A methionine, set in a strand between a glutamine and a phenylalanine, was the landmark of this site on 2-C-methyl-D-erythritol 4-phosphate cytidylyltransferase from Gammaproteobacteria. All structures were computed, and calculation, not experiment, decided whether each change strengthened, weakened or maintained binding.

Target sequence: MINGRQGGILAMPVKDTMKRAVSGEQSIAHTVERNELWHALTPQMFPLELLNDCMTRAIDEGVALTDEASALEHCGFHPLLVAGRSDNIKVTRPEDLALATFYLTQPFLPTNK

Starting minibinder: SRRRYRVRIVYSDGEVVDLLLVIDPSDARQVLIFDGVRAILRPRPDGTLELVAAEAEDPNRPFTIVIDN

A model of the two together, with the target as the first chain:
Amino acid sequence: MINGRQGGILAMPVKDTMKRAVSGEQSIAHTVERNELWHALTPQMFPLELLNDCMTRAIDEGVALTDEASALEHCGFHPLLVAGRSDNIKVTRPEDLALATFYLTQPFLPTNK
Amino acid sequence: SRRRYRVRIVYSDGEVVDLLLVIDPSDARQVLIFDGVRAILRPRPDGTLELVAAEAEDPNRPFTIVIDN
Repeated sequence: MINGRQGGILAMPVKDTMKRAVSGEQSIAHTVERNELWHALTPQMFPLELLNDCMTRAIDEGVALTDEASALEHCGFHPLLVAGRSDNIKVTRPEDLALATFYLTQPFLPTNK
Repeated sequence: SRRRYRVRIVYSDGEVVDLLLVIDPSDARQVLIFDGVRAILRPRPDGTLELVAAEAEDPNRPFTIVIDN
């Protein structure tokens, strides 16, 4: 059973300095604080029933959604950010299968941080 | 170019975890991690999703991953 999980996405913390542009211009308005900013990656996963409920509610309320996670966010849920590590790789070649097997033998992440 | 798949984790005790999985094939990471299950996935050029490998944190709880292709 899902232990209160509200879905999740693979993600990486922003490491680059981030700048916001002046609207309509290629000039710096200000630096965006990168604390708590993450690059959203895939795969992403959502409990199907929860997602359907959130999508239905958003449609009923006239909200335009950009992605699945935003439906959950609209309904007050907070999908997890799952940190990508150097050991997360794209499996596209036979040699990648050996690496995939290696990753499957790694310990699971602790539930407490 | 994002692809969407219905994925179920079916445990031998009858529990089913029903998921929507979103994958961009251009992303470098195709690892599903959910509720003590870890799976390596490979998007195919024909639009299907291949299960390469899977395991659960609990070795005494048999399961199957079912992908709706």

The binder's second strand paired with the target's strand around that methionine, Met45, through backbone hydrogen bonds from binder Asp18, Leu20 and Val22 to target Leu48, Phe46 and Gln44, respectively.

## Variant 1: I23S and R61Y

Binder Ile23, in the second strand, rested on target Pro43, while loop residue Arg61 had no lasting target contact. The variant came out behind in the prediction. Ser23 only grazed target Thr42 and Pro43, Tyr61 stayed unengaged, and the binder shifted, losing its Asp24 backbone bond to target Thr42. Serine may have been too small and polar to cover the proline ring, though neither change was tested alone.

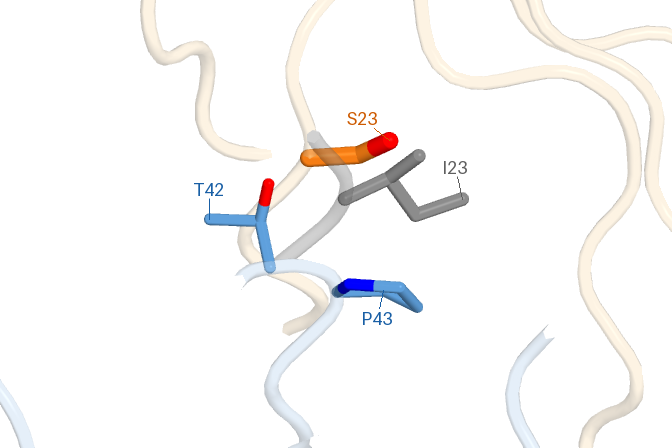
I23S near target Thr42 and Pro43, with the old binder overlaid on the new pose, the old side chain gray, the new one orange and target residues blue. The close-ups each come from a single predicted structure, whose polar contacts are dashed; only those that persist from model to model count as bonds in the text.

## Variant 2: G36A

Binder Gly36, in a loop, brushed target Phe108. The calculation strongly disfavored alanine here. Ala36 made no stable contact, and binder Leu32 came off target Met45. Glycine permits backbone angles that alanine resists, so the loop may have needed that freedom.

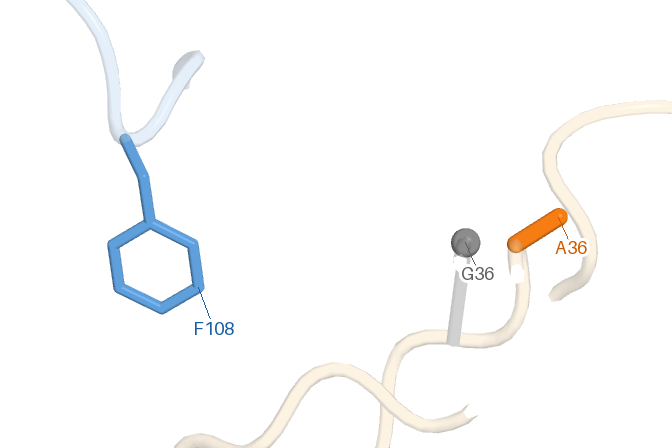
G36A with target Phe108.

## Variant 3: I23L

The binder's Ile23 lay against target Pro43. Leucine was predicted to boost binding, and this variant became the current lead. Leu23 kept the proline contact, while binder Phe34 gained target Gly7 and binder Asp35 reached target Arg5, although binder Leu32 left Met45. Leucine branches farther from the backbone than isoleucine, and may have covered the ring while letting the sheet settle differently.

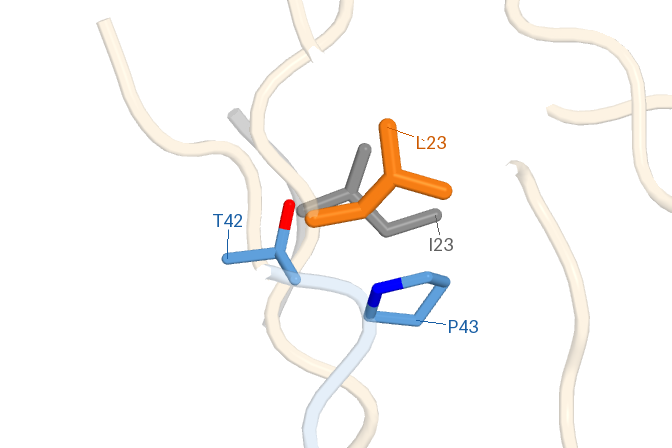
I23L beside target Thr42 and Pro43.

## Variant 4: R4K and F34V

Binder Arg4, in the first strand, formed a salt bridge with target Glu68. Phe34, in the third, lay across target Gly4, Arg5, Gly7, Met45 and Pro47. The pair was predicted to diminish binding. Lys4 preserved the bridge, but Val34 held none of the ring's contacts. Valine's short reach was the likelier cause, since glycines offer no side chain to meet it.

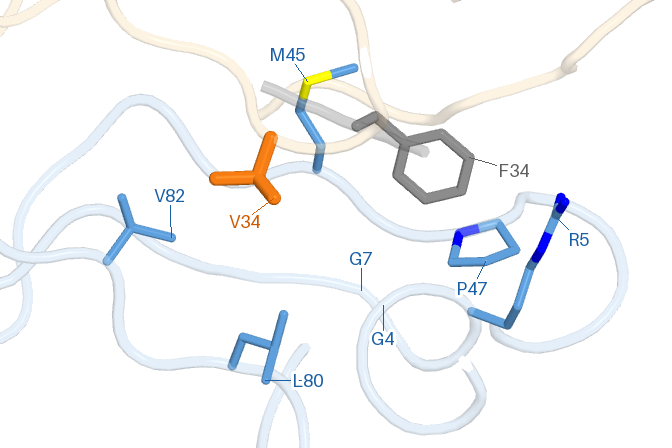
F34V with target Gly4, Arg5, Gly7, Met45, Pro47, Leu80 and Val82.

## Variant 5: R4H and E57K

Binder Arg4 paired with target Glu68, and loop residue Glu57 leaned on target Phe108. The prediction put this variant behind the current lead. Lys57 still met Phe108, but His4 offered Glu68 only a hydrogen bond, and binder Leu20 lost touch with that glutamate. Histidine, short and mostly neutral, was plausibly a poorer partner for the acid, although the charge reversal at 57 could also have mattered.

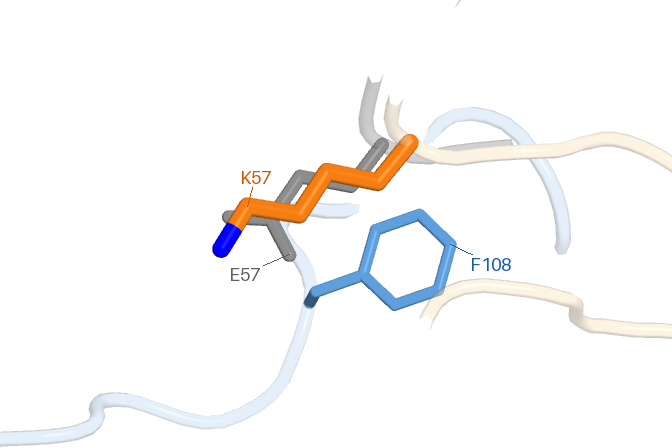
E57K next to target Phe108.

## Variant 6: L19Y and F63V

Binder Leu19, in the second strand, contacted target Phe46 and Pro47; loop residue Phe63 had no regular partner on the target. The calculation favored this variant, and both changes entered the current lead. In a shifted pose, Tyr19 added target Met45 to leucine's contacts, binder Leu41 reached target Pro43, and Val63 remained out of contact. The broad aromatic ring probably covered this nonpolar stretch better, but its effect was not isolated.

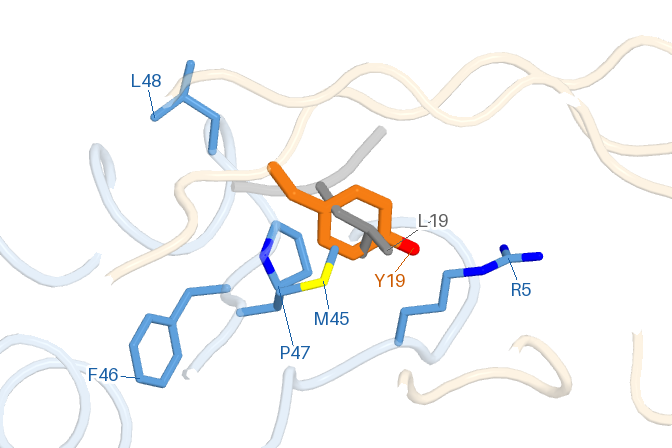
L19Y among target Arg5, Met45, Phe46, Pro47 and Leu48.

## Variant 7: L21F and I40V

Binder Leu21, in the second strand, sat on target Met45, while Ile40, in the fourth, by now lacked a consistent target contact. The variant came out far behind in the prediction. Phe21 touched target Pro43 and Met45, and Val40 met target Leu104, but the binder moved and its Leu41 left Pro43. Despite the added contacts, the rigid ring may have been too bulky beside the paired strands.

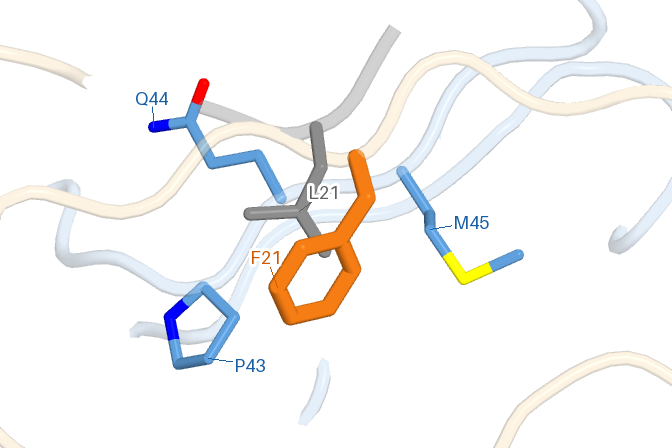
L21F with target Pro43, Gln44 and Met45.

## Variant 8: R4K and L41D

Binder Arg4 bridged to target Glu68, and Leu41, in the fourth strand, lay on target Pro43. Together these changes were disfavored by the calculation. Lys4 again kept the salt bridge, whereas Asp41 lost the proline and the pose changed. Aspartate suits both β-strands and nonpolar surfaces poorly, making it the more likely culprit.

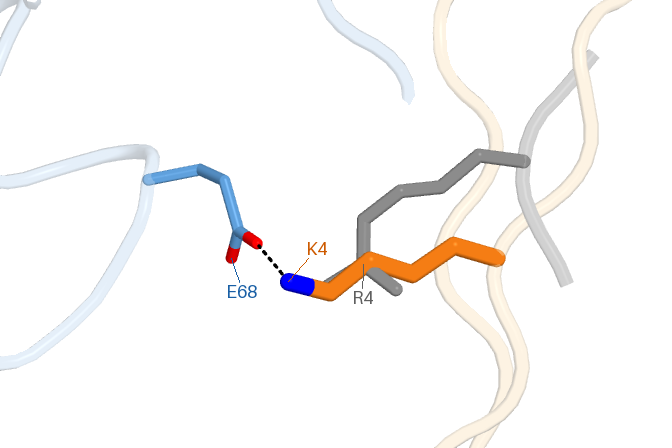
R4K facing target Glu68.

## Variant 9: V16E and D27N

Binder Val16, in the second strand, had no persistent target contact, and loop residue Asp27 hydrogen-bonded to target Thr42. This variant came out ahead in the prediction and became the current lead, carrying both changes forward. Asn27 retained the bond, and Glu16 found no partner. As the binder repositioned, its Val7 and Ile9 reached target Met45 and its Val22 met target Phe46, while its Leu41 left Pro43. That extra nonpolar packing may explain the gain, but the changed residues' own contacts did not.

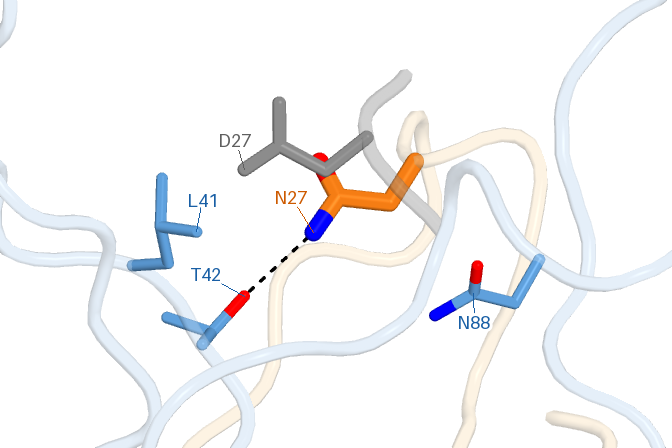
D27N near target Leu41, Thr42 and Asn88.

## Variant 10: V17E and F34M

Binder Val17, in the second strand, rested against target Arg5, and Phe34 covered target Gly4, Gly7, Gly8 and Met45. The changes were predicted to diminish binding sharply. Glu17 formed a salt bridge with Arg5, but binder Glu15 lost its own bridge to that arginine. Met34 had no firm contact, and in the altered pose binder Val7 and Ile9 left Met45. The new bridge apparently just replaced an old one, while a flexible chain probably could not stand in for the flat ring.

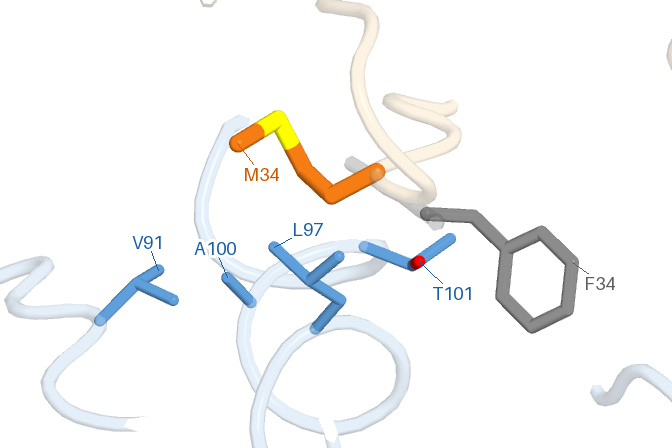
F34M with target Val91, Leu97, Ala100 and Thr101, the old binder superimposed on the new pose.

## Variant 11: I40V

Binder Ile40 had no sustained contact with the target. Valine left predicted binding essentially unchanged, and the current lead was kept. Val40 was equally unengaged, and both side chains suit a strand. This tolerance pointed to L21F as the problem in variant 7, although that variant was built on an earlier lead.

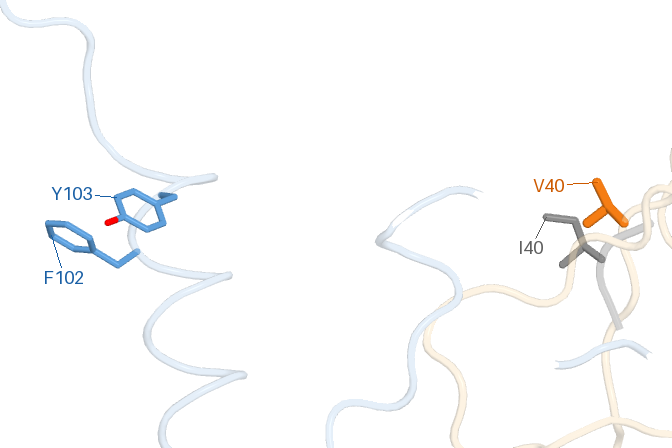
I40V with target Phe102 and Tyr103.

## Variant 12: F34L and E55H

Binder Phe34 spanned target Met45 and the nearby glycines, while Glu55, in the fifth strand, had no reliable contact. The calculation disfavored the pair. Leu34 kept only Met45, and His55 skimmed target Leu104 and Phe108. The pose moved, bringing binder Arg38 and Ile40 onto target Leu104 but costing binder Val7 its contact with Met45 and binder Asn27 its bond to Thr42. Leucine seemed to supply the ring's nonpolar character without its breadth.

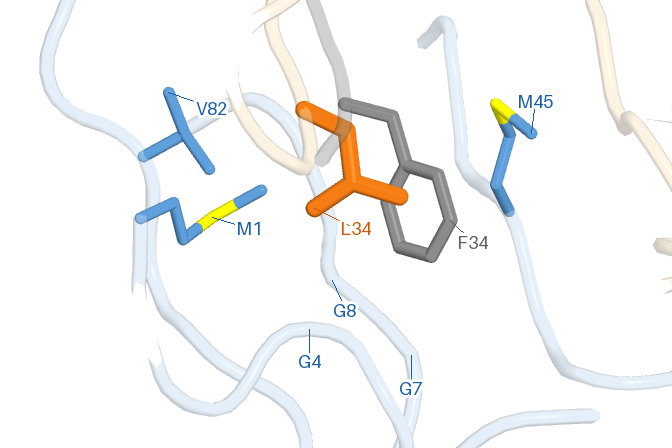
F34L with target Met1, Gly4, Gly7, Gly8, Met45 and Val82.

## Variant 13: L21E and F34L

Binder Leu21 and Phe34 both touched target Met45, with Phe34 also covering the glycines. Predicted binding was greatly diminished. Both new residues still reached Met45, but the glycine contacts disappeared, and binder Ile9 and Val22 left target Met45 and Phe46, respectively. Placing a carboxylate in this nonpolar cluster likely added a desolvation cost to the loss of the ring.

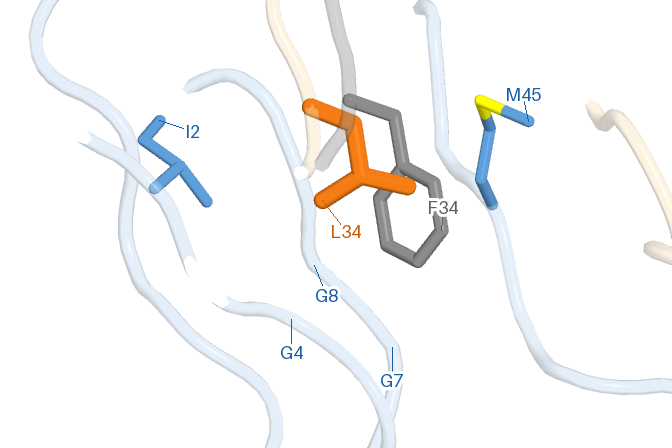
F34L with target Ile2, Gly4, Gly7, Gly8 and Met45.

## Variant 14: L21E and I33L

Binder Leu21 lay on target Met45, and Ile33, in the third strand, pressed against target Leu10 and Val82. This combination was heavily disfavored by the calculation. Glu21 stayed on Met45, but Leu33 made only glancing contact with target Val82 and Asp87. The binder shifted, taking its Val7 and Ile9 off Met45. The charge at 21 was again suspect, though weaker packing at 33 may have contributed.

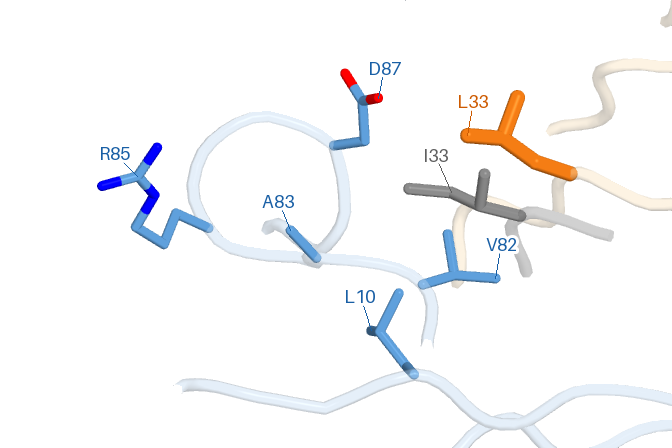
I33L near target Leu10, Val82, Ala83, Arg85 and Asp87.

## Variant 15: R2Q and R4K

Binder Arg2, in a loop, leaned on target Thr42, and Arg4 paired with target Glu68. The prediction placed the variant about level with the current lead, which stayed in place. Gln2 scarcely reached Thr42, and Lys4 maintained the salt bridge. Either long, positive side chain thus seemed adequate at 4, suggesting that the accompanying changes caused the setbacks in variants 4 and 8.

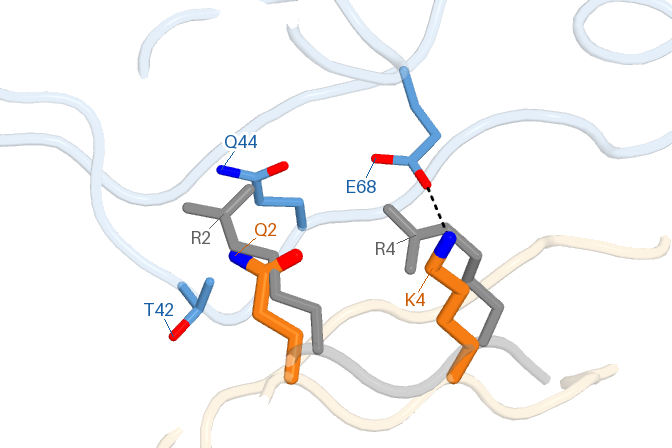
R4K and R2Q with target Thr42, Gln44 and Glu68.

## Variant 16: L21V

Binder Leu21 nestled against target Met45. Valine alone put the design far behind in the prediction. Val21 made only slight contact with target Gln44 and Met45, and in the shifted pose binder Val7, Val22 and Ile33 lost target Met45, Phe46 and Val82, respectively. Taken with the phenylalanine and glutamate variants, this suggested that the position needed leucine's size and shape as well as its nonpolar character.

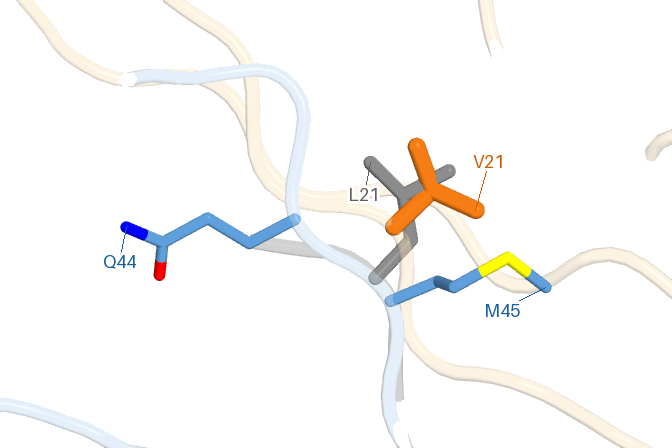
L21V beside target Gln44 and Met45.

## Variant 17: R38P

Binder Arg38, in the fourth strand, sat close to the like charge of target Arg85. Proline was predicted to diminish binding severely. Pro38 made no lasting contact, the pose moved, and binder Val7, Leu32 and Phe34 lost target Met45, Pro43 and Gly4, respectively. Proline lacks a backbone NH and probably distorted the sheet, outweighing any relief from charge repulsion.

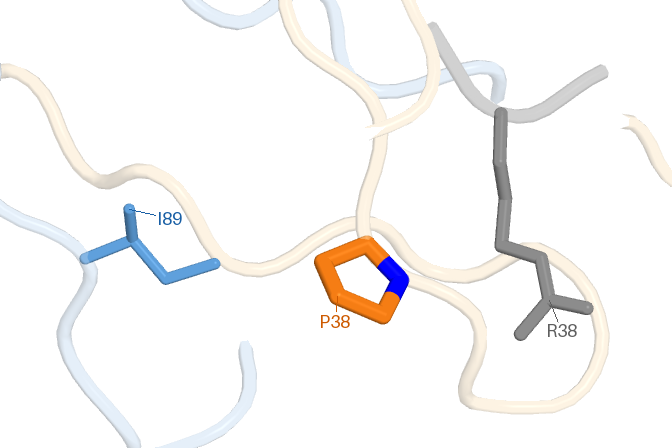
R38P with target Ile89, the old binder overlaid on the new pose.

## What this target wants

The best design was variant 9, which carried V16E, L19Y, I23L, D27N and F63V. It came out far ahead of the start in the prediction, with a confidently modelled interface.

Final sequence: SRRRYRVRIVYSDGEEVDYLLVLDPSNARQVLIFDGVRAILRPRPDGTLELVAAEAEDPNRPVTIVIDN

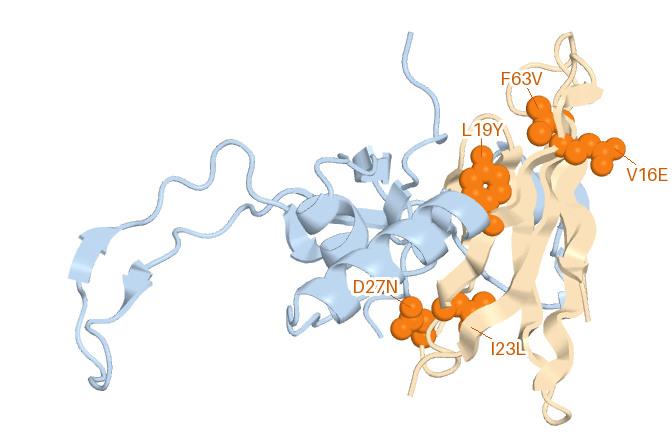
The whole final complex, with the target pale blue, the binder pale orange and side chains that differ from the start as orange spheres.

The predictions favored a binder that paired its second strand with the target through the backbones of Asp18, Leu20 and Val22, and surrounded target Met45 with nonpolar side chains: binder Val7, Ile9, Tyr19, Leu21, Leu32 and Phe34. Position 21 did best with leucine, and position 34 with a flat ring that also covered the target's glycines. Binder Leu23 suited target Pro43, and binder Ile33 fitted against target Leu10 and Val82.

Around that core, the favored designs kept arginine or lysine at binder position 4 for target Glu68, a hydrogen-bonding side chain at 27 for target Thr42, and glycine at 36. Binder positions 2 and 40 tolerated the modest changes tried. The calculations argued against shrinking, enlarging or charging binder Leu21, giving up the Phe34 ring, or putting proline in the fourth strand. New contacts around target Leu104 did not rescue variants that loosened the packing on Met45.